# Designing an antibody against an Elstera nucleotidyl transferase domain protein

The target is a polymerase nucleotidyl transferase domain-containing protein from Elstera, possibly just one domain of it. Its site is mostly helical, with adjoining loop and strand residues.

Target sequence: MSRADLILLLRHHAPELQQAGVRHLSLFGSVARNEATESSDIDLAAEFAPDIRLDLWQLSAVQRQLSAVVGQRVDLVPEPVTRPALQQAIERDRVFVF

Starting antibody Fv: VH: EVQLQESGAELMKPGASVKISCKATGYTRRNYDMEWIKQRPGHSLEWIGEIDIKKGSTYYNEKVKGKVTFTADASSNTAYMQLSSLTSEDSAVYYCARGHTPLDYWGQGTTLTVSS VL: DIELTQSPATLSVTPGDSVSLSCRASQSVDKGLHWYQQKSHESPRLLIKYASKLESGIPSRFSGSGSGTDFTLSINSVETEDFGVYFCQQAYDLTFTFGGGTKLDIK

Predicted starting complex, target first:
Amino acid sequence: MSRADLILLLRHHAPELQQAGVRHLSLFGSVARNEATESSDIDLAAEFAPDIRLDLWQLSAVQRQLSAVVGQRVDLVPEPVTRPALQQAIERDRVFVF
Amino acid sequence: EVQLQESGAELMKPGASVKISCKATGYTRRNYDMEWIKQRPGHSLEWIGEIDIKKGSTYYNEKVKGKVTFTADASSNTAYMQLSSLTSEDSAVYYCARGHTPLDYWGQGTTLTVSS
Amino acid sequence: DIELTQSPATLSVTPGDSVSLSCRASQSVDKGLHWYQQKSHESPRLLIKYASKLESGIPSRFSGSGSGTDFTLSINSVETEDFGVYFCQQAYDLTFTFGGGTKLDIK
């Protein structure tokens, strides 16, 4: 799946993601850089609504549904992140989805 | 490589409690939940629930509420499942498994036999 | 809970035959369906992930197809090592569920 096709697919599902509390969604990593292989994970960064209380199973549920929609492993990282190297990689690569 | 090692087989009497362990070793890219799955002889697989080993957060299948308690020791990367008030319906193989979607690592299984 | 219905319950085949196993979901799981093989006295082994992606180390005679509610696992030219039980699984919902299994037996 091309990066452009992936973005369109994710935007199509934006209402469900926003209902689950995702305010903004971005690509980063190898897919965002157009360097992905067939075995690459899809790295997504999500900004959740400020009043959302994230817990393990809600984050896991969003991640599982995204993986099912895409048909490929999605690694979902909630922003803001605490690891400086990860934050820098996200900002360097960021491609906004919504 | 991730490996999941479960505790040994158990023979228990009705009404007792048992605690099964699952130790994870090896590298993981992310902290995954530990999943627990039940399989009675000749039956399919039944998901029991999950635990985040680091945070201790748990989620149980509604069907097993009150029967099962998950705990974890983050320092040893070990998850525990305690079953209480055992009946013959609890006789099964219990697996731990790991992965966020799908379950790509499985323990060897712990056989629990509950007999009067 | 999302119910997964596997059919047939049992297949008896000769090595070399090609077979297809069915899994139907009670509601859409998109591509979030996985296939496992379980041989006698062993833990399940992941075969196919996300409906159609072959897990590393699994022979290419295995393939998967489908999306939404209808899914198929195909084995092209069954080998003696393929006999066992096959389960489909969804993790689309918060509650993971498995199908009832299809037993692949030698004729």

All structures and outcomes here are computed predictions, and none has been tested by experiment. Numbering runs sequentially along each chain, not by an antibody scheme, and residues with no chain named belong to the target.

At the start, light-chain Y50 lies against the target's S67, G71, Q72 and R73. The backbones of light-chain A91 and D93 hydrogen-bond to R64, and that of light-chain K31 bonds to the backbone of A68. Each round tests swaps on the best design so far, called the working design.

## Round 1

What does heavy-chain H100->N do?

Predicted binding stays about the same, so the swap is dropped. The histidine only grazes R64 and the asparagine only grazes S60 and R73, suggesting that neither contributes much here.

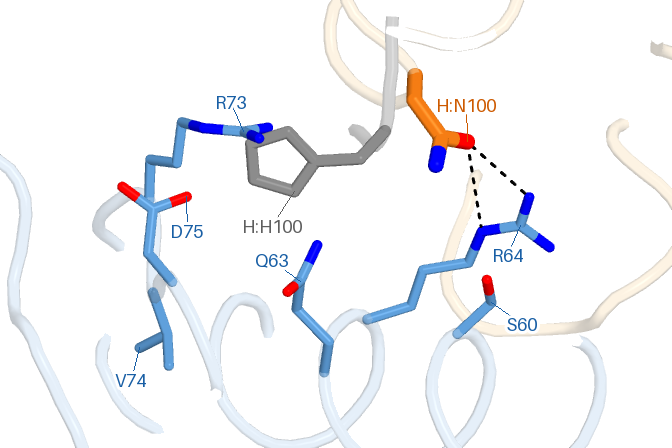
Heavy-chain H100->N is shown near S60, R64 and R73, with the old side chain gray, the new one orange and target residues blue. These views use one predicted model apiece and draw its polar contacts as dashes; only those that persist from model to model count as bonds in the text.

## Round 2

How do light-chain Y50->R and L94->E fare together?

The modelled interaction gets much weaker, and neither is kept. The variant has no reliable pose, so its contacts are unknown. Arginine may be repelled by R73, while glutamate brings charge to where leucine meets the nonpolar W57 and A61.

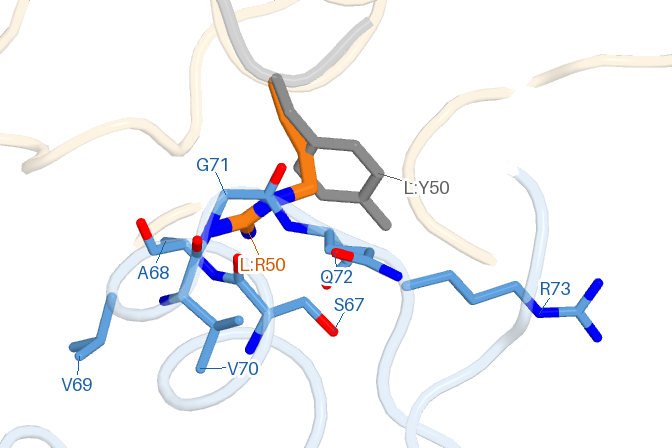
Light-chain Y50->R is overlaid on the earlier pose beside S67, G71, Q72 and R73.

## Round 3

What if light-chain Y50->R comes with light-chain Y92->F instead?

This pair is also predicted to weaken binding greatly and is discarded. The antibody cannot be placed with confidence. Phenylalanine preserves the ring that rests on Q65 and A68, so suspicion falls on the recurring arginine, though it is not tested alone.

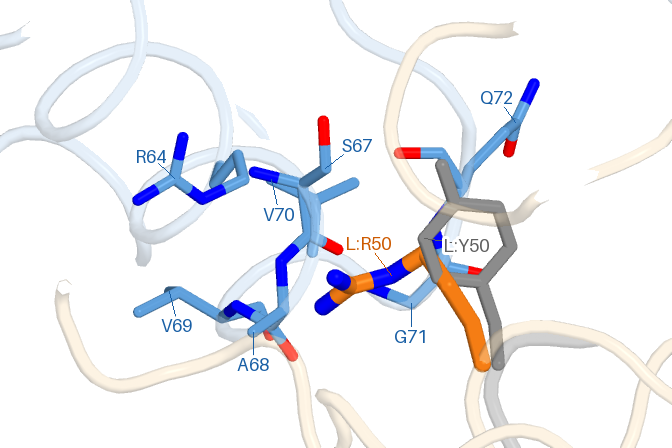
Light-chain Y50->R is laid onto the earlier pose near R64, S67, G71 and Q72.

## Round 4

What follows from light-chain G32->R and D93->E?

The variant is far less likely to bind, by the model, and is set aside. No trustworthy pose emerges. The glycine brushes A68, so arginine may lack room there. The aspartate bonds to R64 through its backbone, which glutamate could also offer, but either swap may be responsible.

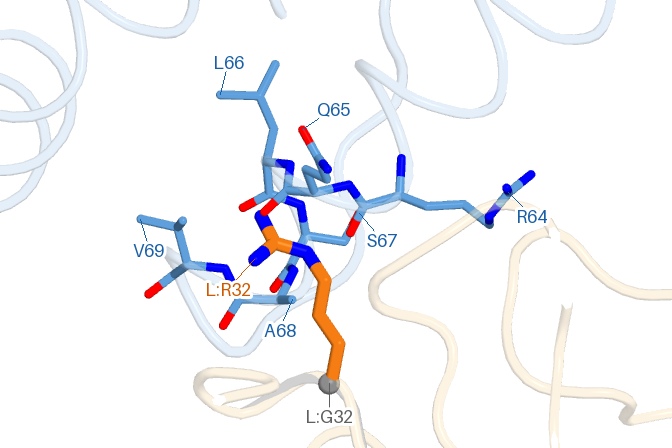
Light-chain G32->R is superimposed on the earlier pose near R64, S67 and A68.

## Round 5

Do light-chain Y50->M and F96->Y change the picture?

Predicted binding is much weaker, so the starting design stays. With no dependable pose, the reasons are tentative: flexible methionine may not replace a flat ring across S67, G71, Q72 and R73, and the new hydroxyl may crowd R64, where the phenylalanine rests.

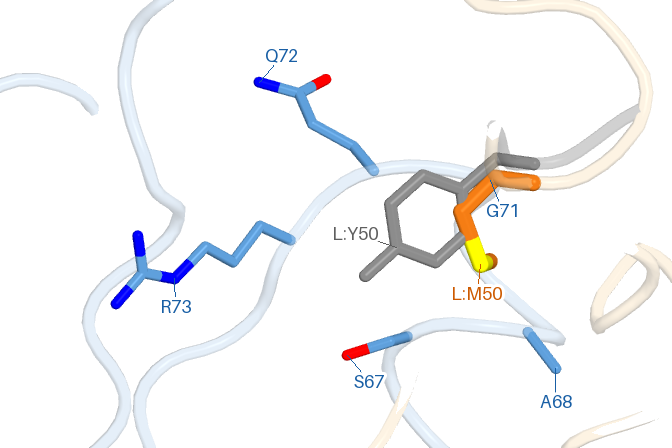
Light-chain Y50->M is overlaid on the earlier pose among S67, G71, Q72 and R73.

## Round 6

What happens with light-chain D93->G alone?

The swap is predicted to strengthen binding and enters the working design. The backbone hydrogen bond to R64 survives, so it needs no acidic side chain. Elsewhere, heavy-chain H100 gains a hydrogen bond to Q63. Glycine's flexibility may let the loops settle more comfortably against the helix.

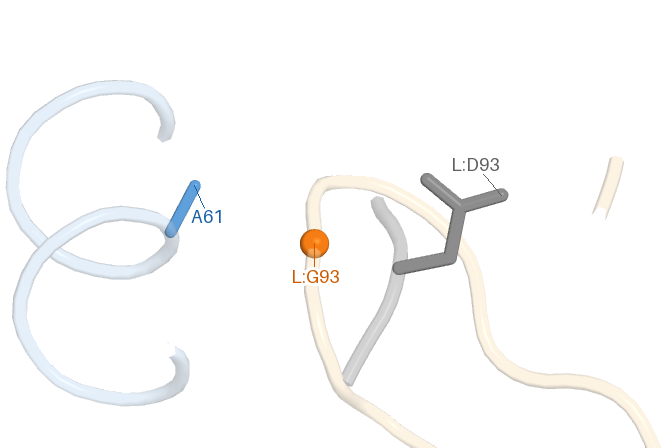
Light-chain D93->G appears with the target's A61.

## Round 7

What comes of heavy-chain D33->F and E50->D?

The modelled interaction is essentially unchanged, and neither swap is carried forward. Phenylalanine lies against L56, replacing a faint contact with S60. The new aspartate meets W57, whereas the glutamate has no steady partner. These added contacts bring no evident benefit.

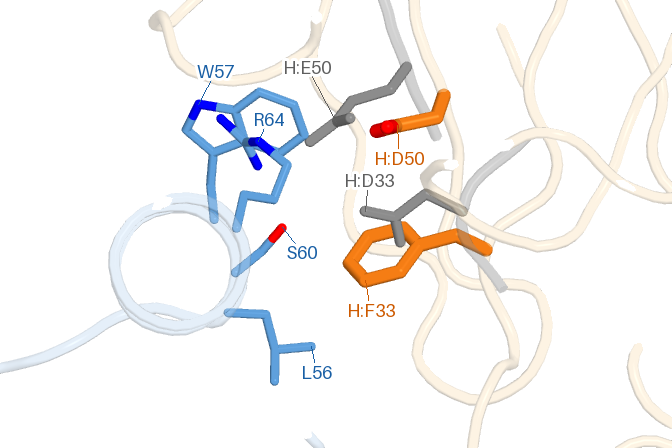
Heavy-chain D33->F and E50->D are drawn with L56, W57, S60 and R64.

## Round 8

How does the design respond to heavy-chain S57->L and light-chain D30->Y?

It is expected to be a stronger binder, and both swaps are kept. Leucine turns a glancing contact with L56 into nonpolar packing. Tyrosine retains the contacts with A68 and V69, and its longer side chain reaches H13 and hydrogen-bonds to E16.

Heavy-chain W47 and light-chain F96 take over from light-chain L94 against W57, and heavy-chain H100 shifts its bond from Q63 to S60. Either swap, or both, could account for the gain.

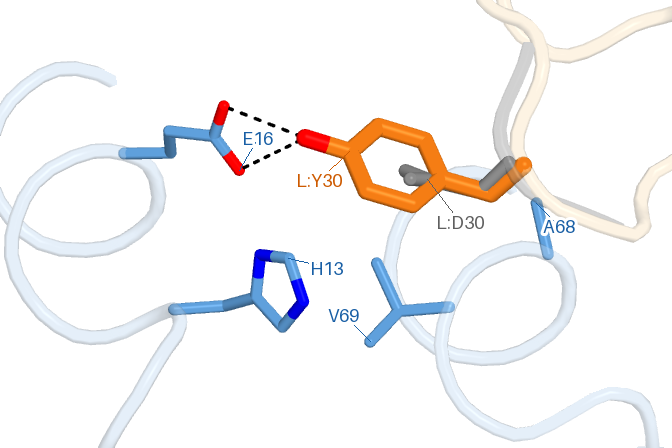
Light-chain D30->Y is shown with H13, E16, A68 and V69.

## Round 9

What is the effect of heavy-chain D52->L with light-chain L94->F?

Predicted binding holds roughly level, and the working design stands. Marginal contacts become closer ones, with leucine on L56 and phenylalanine on W57 and A61. However, heavy-chain W47 and light-chain F96 lose W57, so the packing may simply be redistributed.

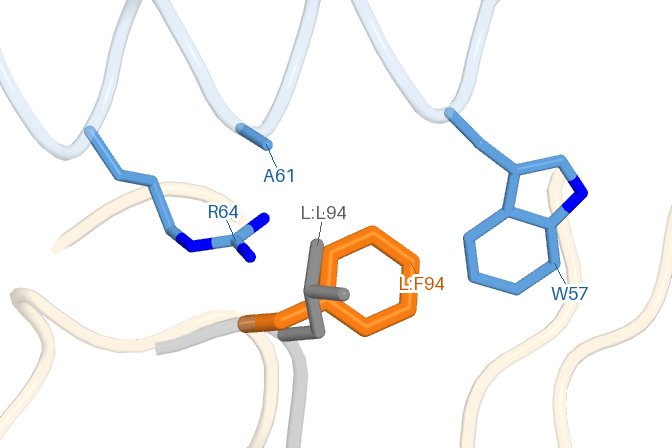
Light-chain L94->F appears beside W57, A61 and R64.

## Round 10

Where do light-chain K31->M and L94->D lead?

The variant is about as likely to bind, by the model, and is not adopted. Methionine keeps the backbone bond to A68 and the contact with G71, adding V70. Aspartate, like the leucine before it, only skims W57 and R64, which may explain why its charge is tolerated.

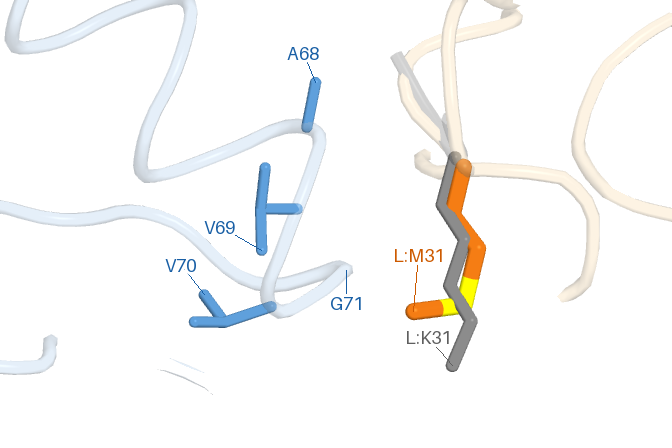
Light-chain K31->M is drawn with A68, V69, V70 and G71.

## Round 11

What about light-chain K31->V and K53->S?

The modelled interaction gets weaker, so both lysines stay. Valine preserves the backbone bond to A68 but loses G71, serine gives up Q72, and light-chain Y50 loses R73. The shorter side chains probably lack the reach to cover this patch.

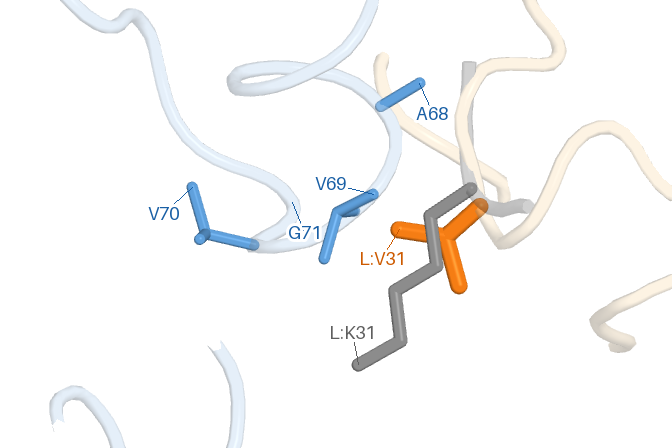
Light-chain K31->V is shown near A68, V69, V70 and G71.

## Round 12

How do light-chain K53->N and G93->S compare with the working design?

Together they are predicted to weaken binding and are dropped. Asparagine trades packing against Q72 for a hydrogen bond to the G71 backbone, while serine keeps the backbone bond to R64. Light-chain L94 gains A61 and replaces light-chain A91 in bonding to R64, and light-chain F96 loses W57. The cost could lie in lost packing or in this rearrangement.

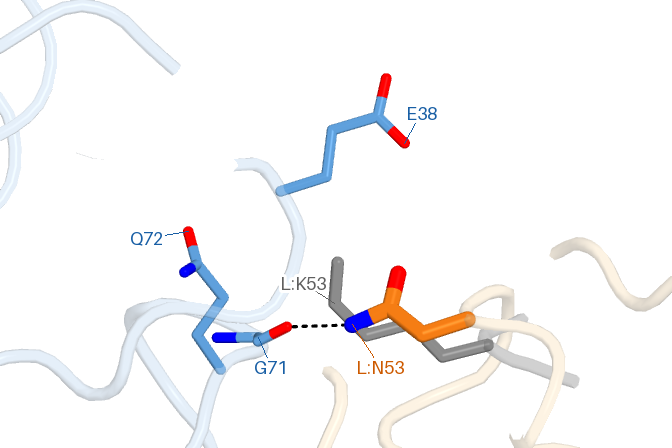
Light-chain K53->N appears with E38, G71 and Q72.

## Round 13

What do heavy-chain D52->V and light-chain Y50->N bring?

The variant is expected to be a much weaker binder and is discarded. It has no convincing pose. The aspartate only grazes L56 and can give way to leucine in round 9, so losing the broadly packed tyrosine is the likelier cause.

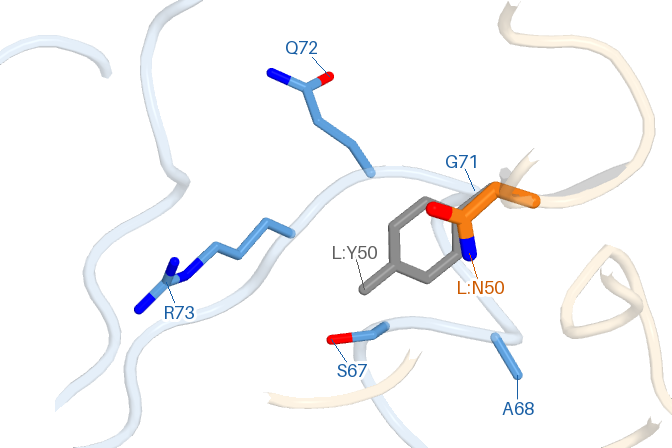
Light-chain Y50->N is laid onto the earlier pose beside S67, G71, Q72 and R73.

## Round 14

Does pairing heavy-chain D52->G with light-chain L94->R matter?

Predicted binding hardly moves, and neither is retained. Glycine, like aspartate, just brushes L56, while arginine rests more fully on W57 than leucine does. Among other shifts, heavy-chain E50 gains a salt bridge to R64 as light-chain A91 loses its bond there, so gains and losses may cancel.

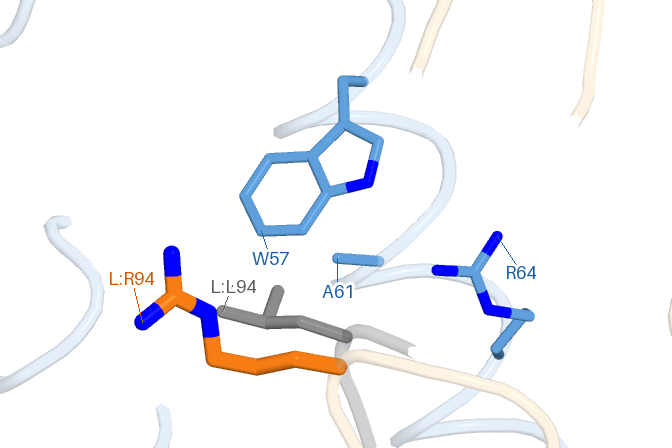
Light-chain L94->R is drawn near W57, A61 and R64.

## Round 15

What results from heavy-chain T58->S and light-chain V29->I?

The modelled interaction gets stronger, and both join the working design. Neither threonine nor serine steadily touches the target, and isoleucine, like valine, only skims A68. Heavy-chain L57 even loosens from L56. The contacts do not explain this gain.

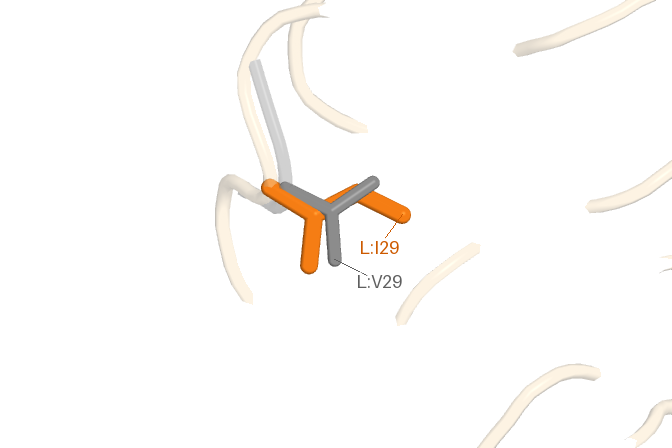
Light-chain V29->I is shown with no target residue close enough to draw.

## Round 16

How do heavy-chain L57->S and H100->N play out?

Predicted binding is much the same, so the working design is unchanged. Serine and leucine both merely graze L56. Asparagine hydrogen-bonds to S60, where histidine brushes S60 and Q63, with no apparent net advantage.

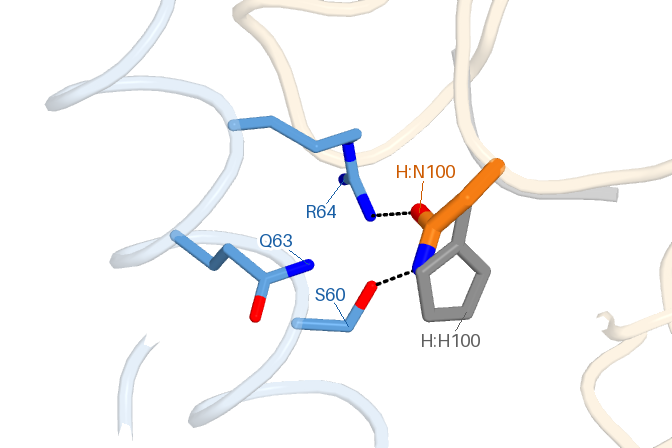
Heavy-chain H100->N appears beside S60, Q63 and R64.

## The final design and what the target favors

The best design comes from round 15 and carries heavy-chain S57->L and T58->S with light-chain V29->I, D30->Y and D93->G. Its predicted binding is far stronger than at the start, and its interface is modelled with confidence.

Final sequences: VH: EVQLQESGAELMKPGASVKISCKATGYTRRNYDMEWIKQRPGHSLEWIGEIDIKKGLSYYNEKVKGKVTFTADASSNTAYMQLSSLTSEDSAVYYCARGHTPLDYWGQGTTLTVSS VL: DIELTQSPATLSVTPGDSVSLSCRASQSIYKGLHWYQQKSHESPRLLIKYASKLESGIPSRFSGSGSGTDFTLSINSVETEDFGVYFCQQAYGLTFTFGGGTKLDIK

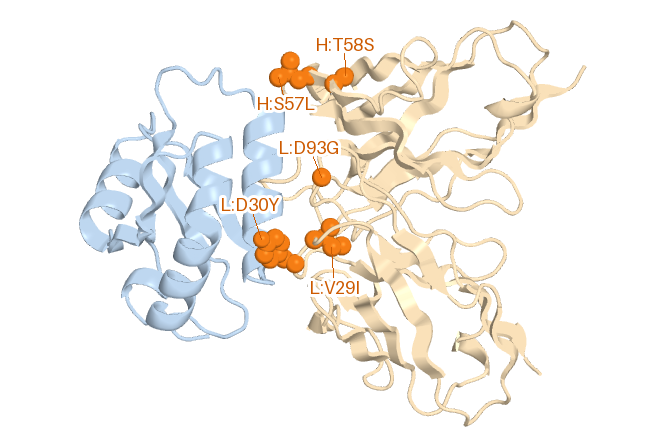
The whole final complex shows the target in pale blue, the binder in pale orange and side chains that differ from the start as orange spheres.

The predictions favor an interface carried largely by the light chain. They support tyrosine at light-chain 50: every variant replacing it fares far worse, although each includes a second swap. Tyrosine also seems to suit light-chain 30, reaching H13 and E16, while long side chains at light-chain 31 and 53 cover G71 and Q72.

The target's R64 takes backbone bonds from light-chain A91 and G93 and lies against light-chain F96 and heavy-chain T101. Glycine at light-chain 93 is the only gain traced to a single swap. Light-chain Y92 covers Q65 and A68, and W57 sits among mostly aromatic partners: heavy-chain W47, E50 and Y59 and light-chain F96. Heavy-chain K55 meets L56, and heavy-chain R30 forms a salt bridge with D75, though close to the like-charged R73.

The predictions argue against replacing light-chain Y50, against shortening light-chain 31 and 53 together and, more tentatively, against bulk at light-chain 32. Extra contacts around L56, W57 and S60 do not reliably strengthen modelled binding.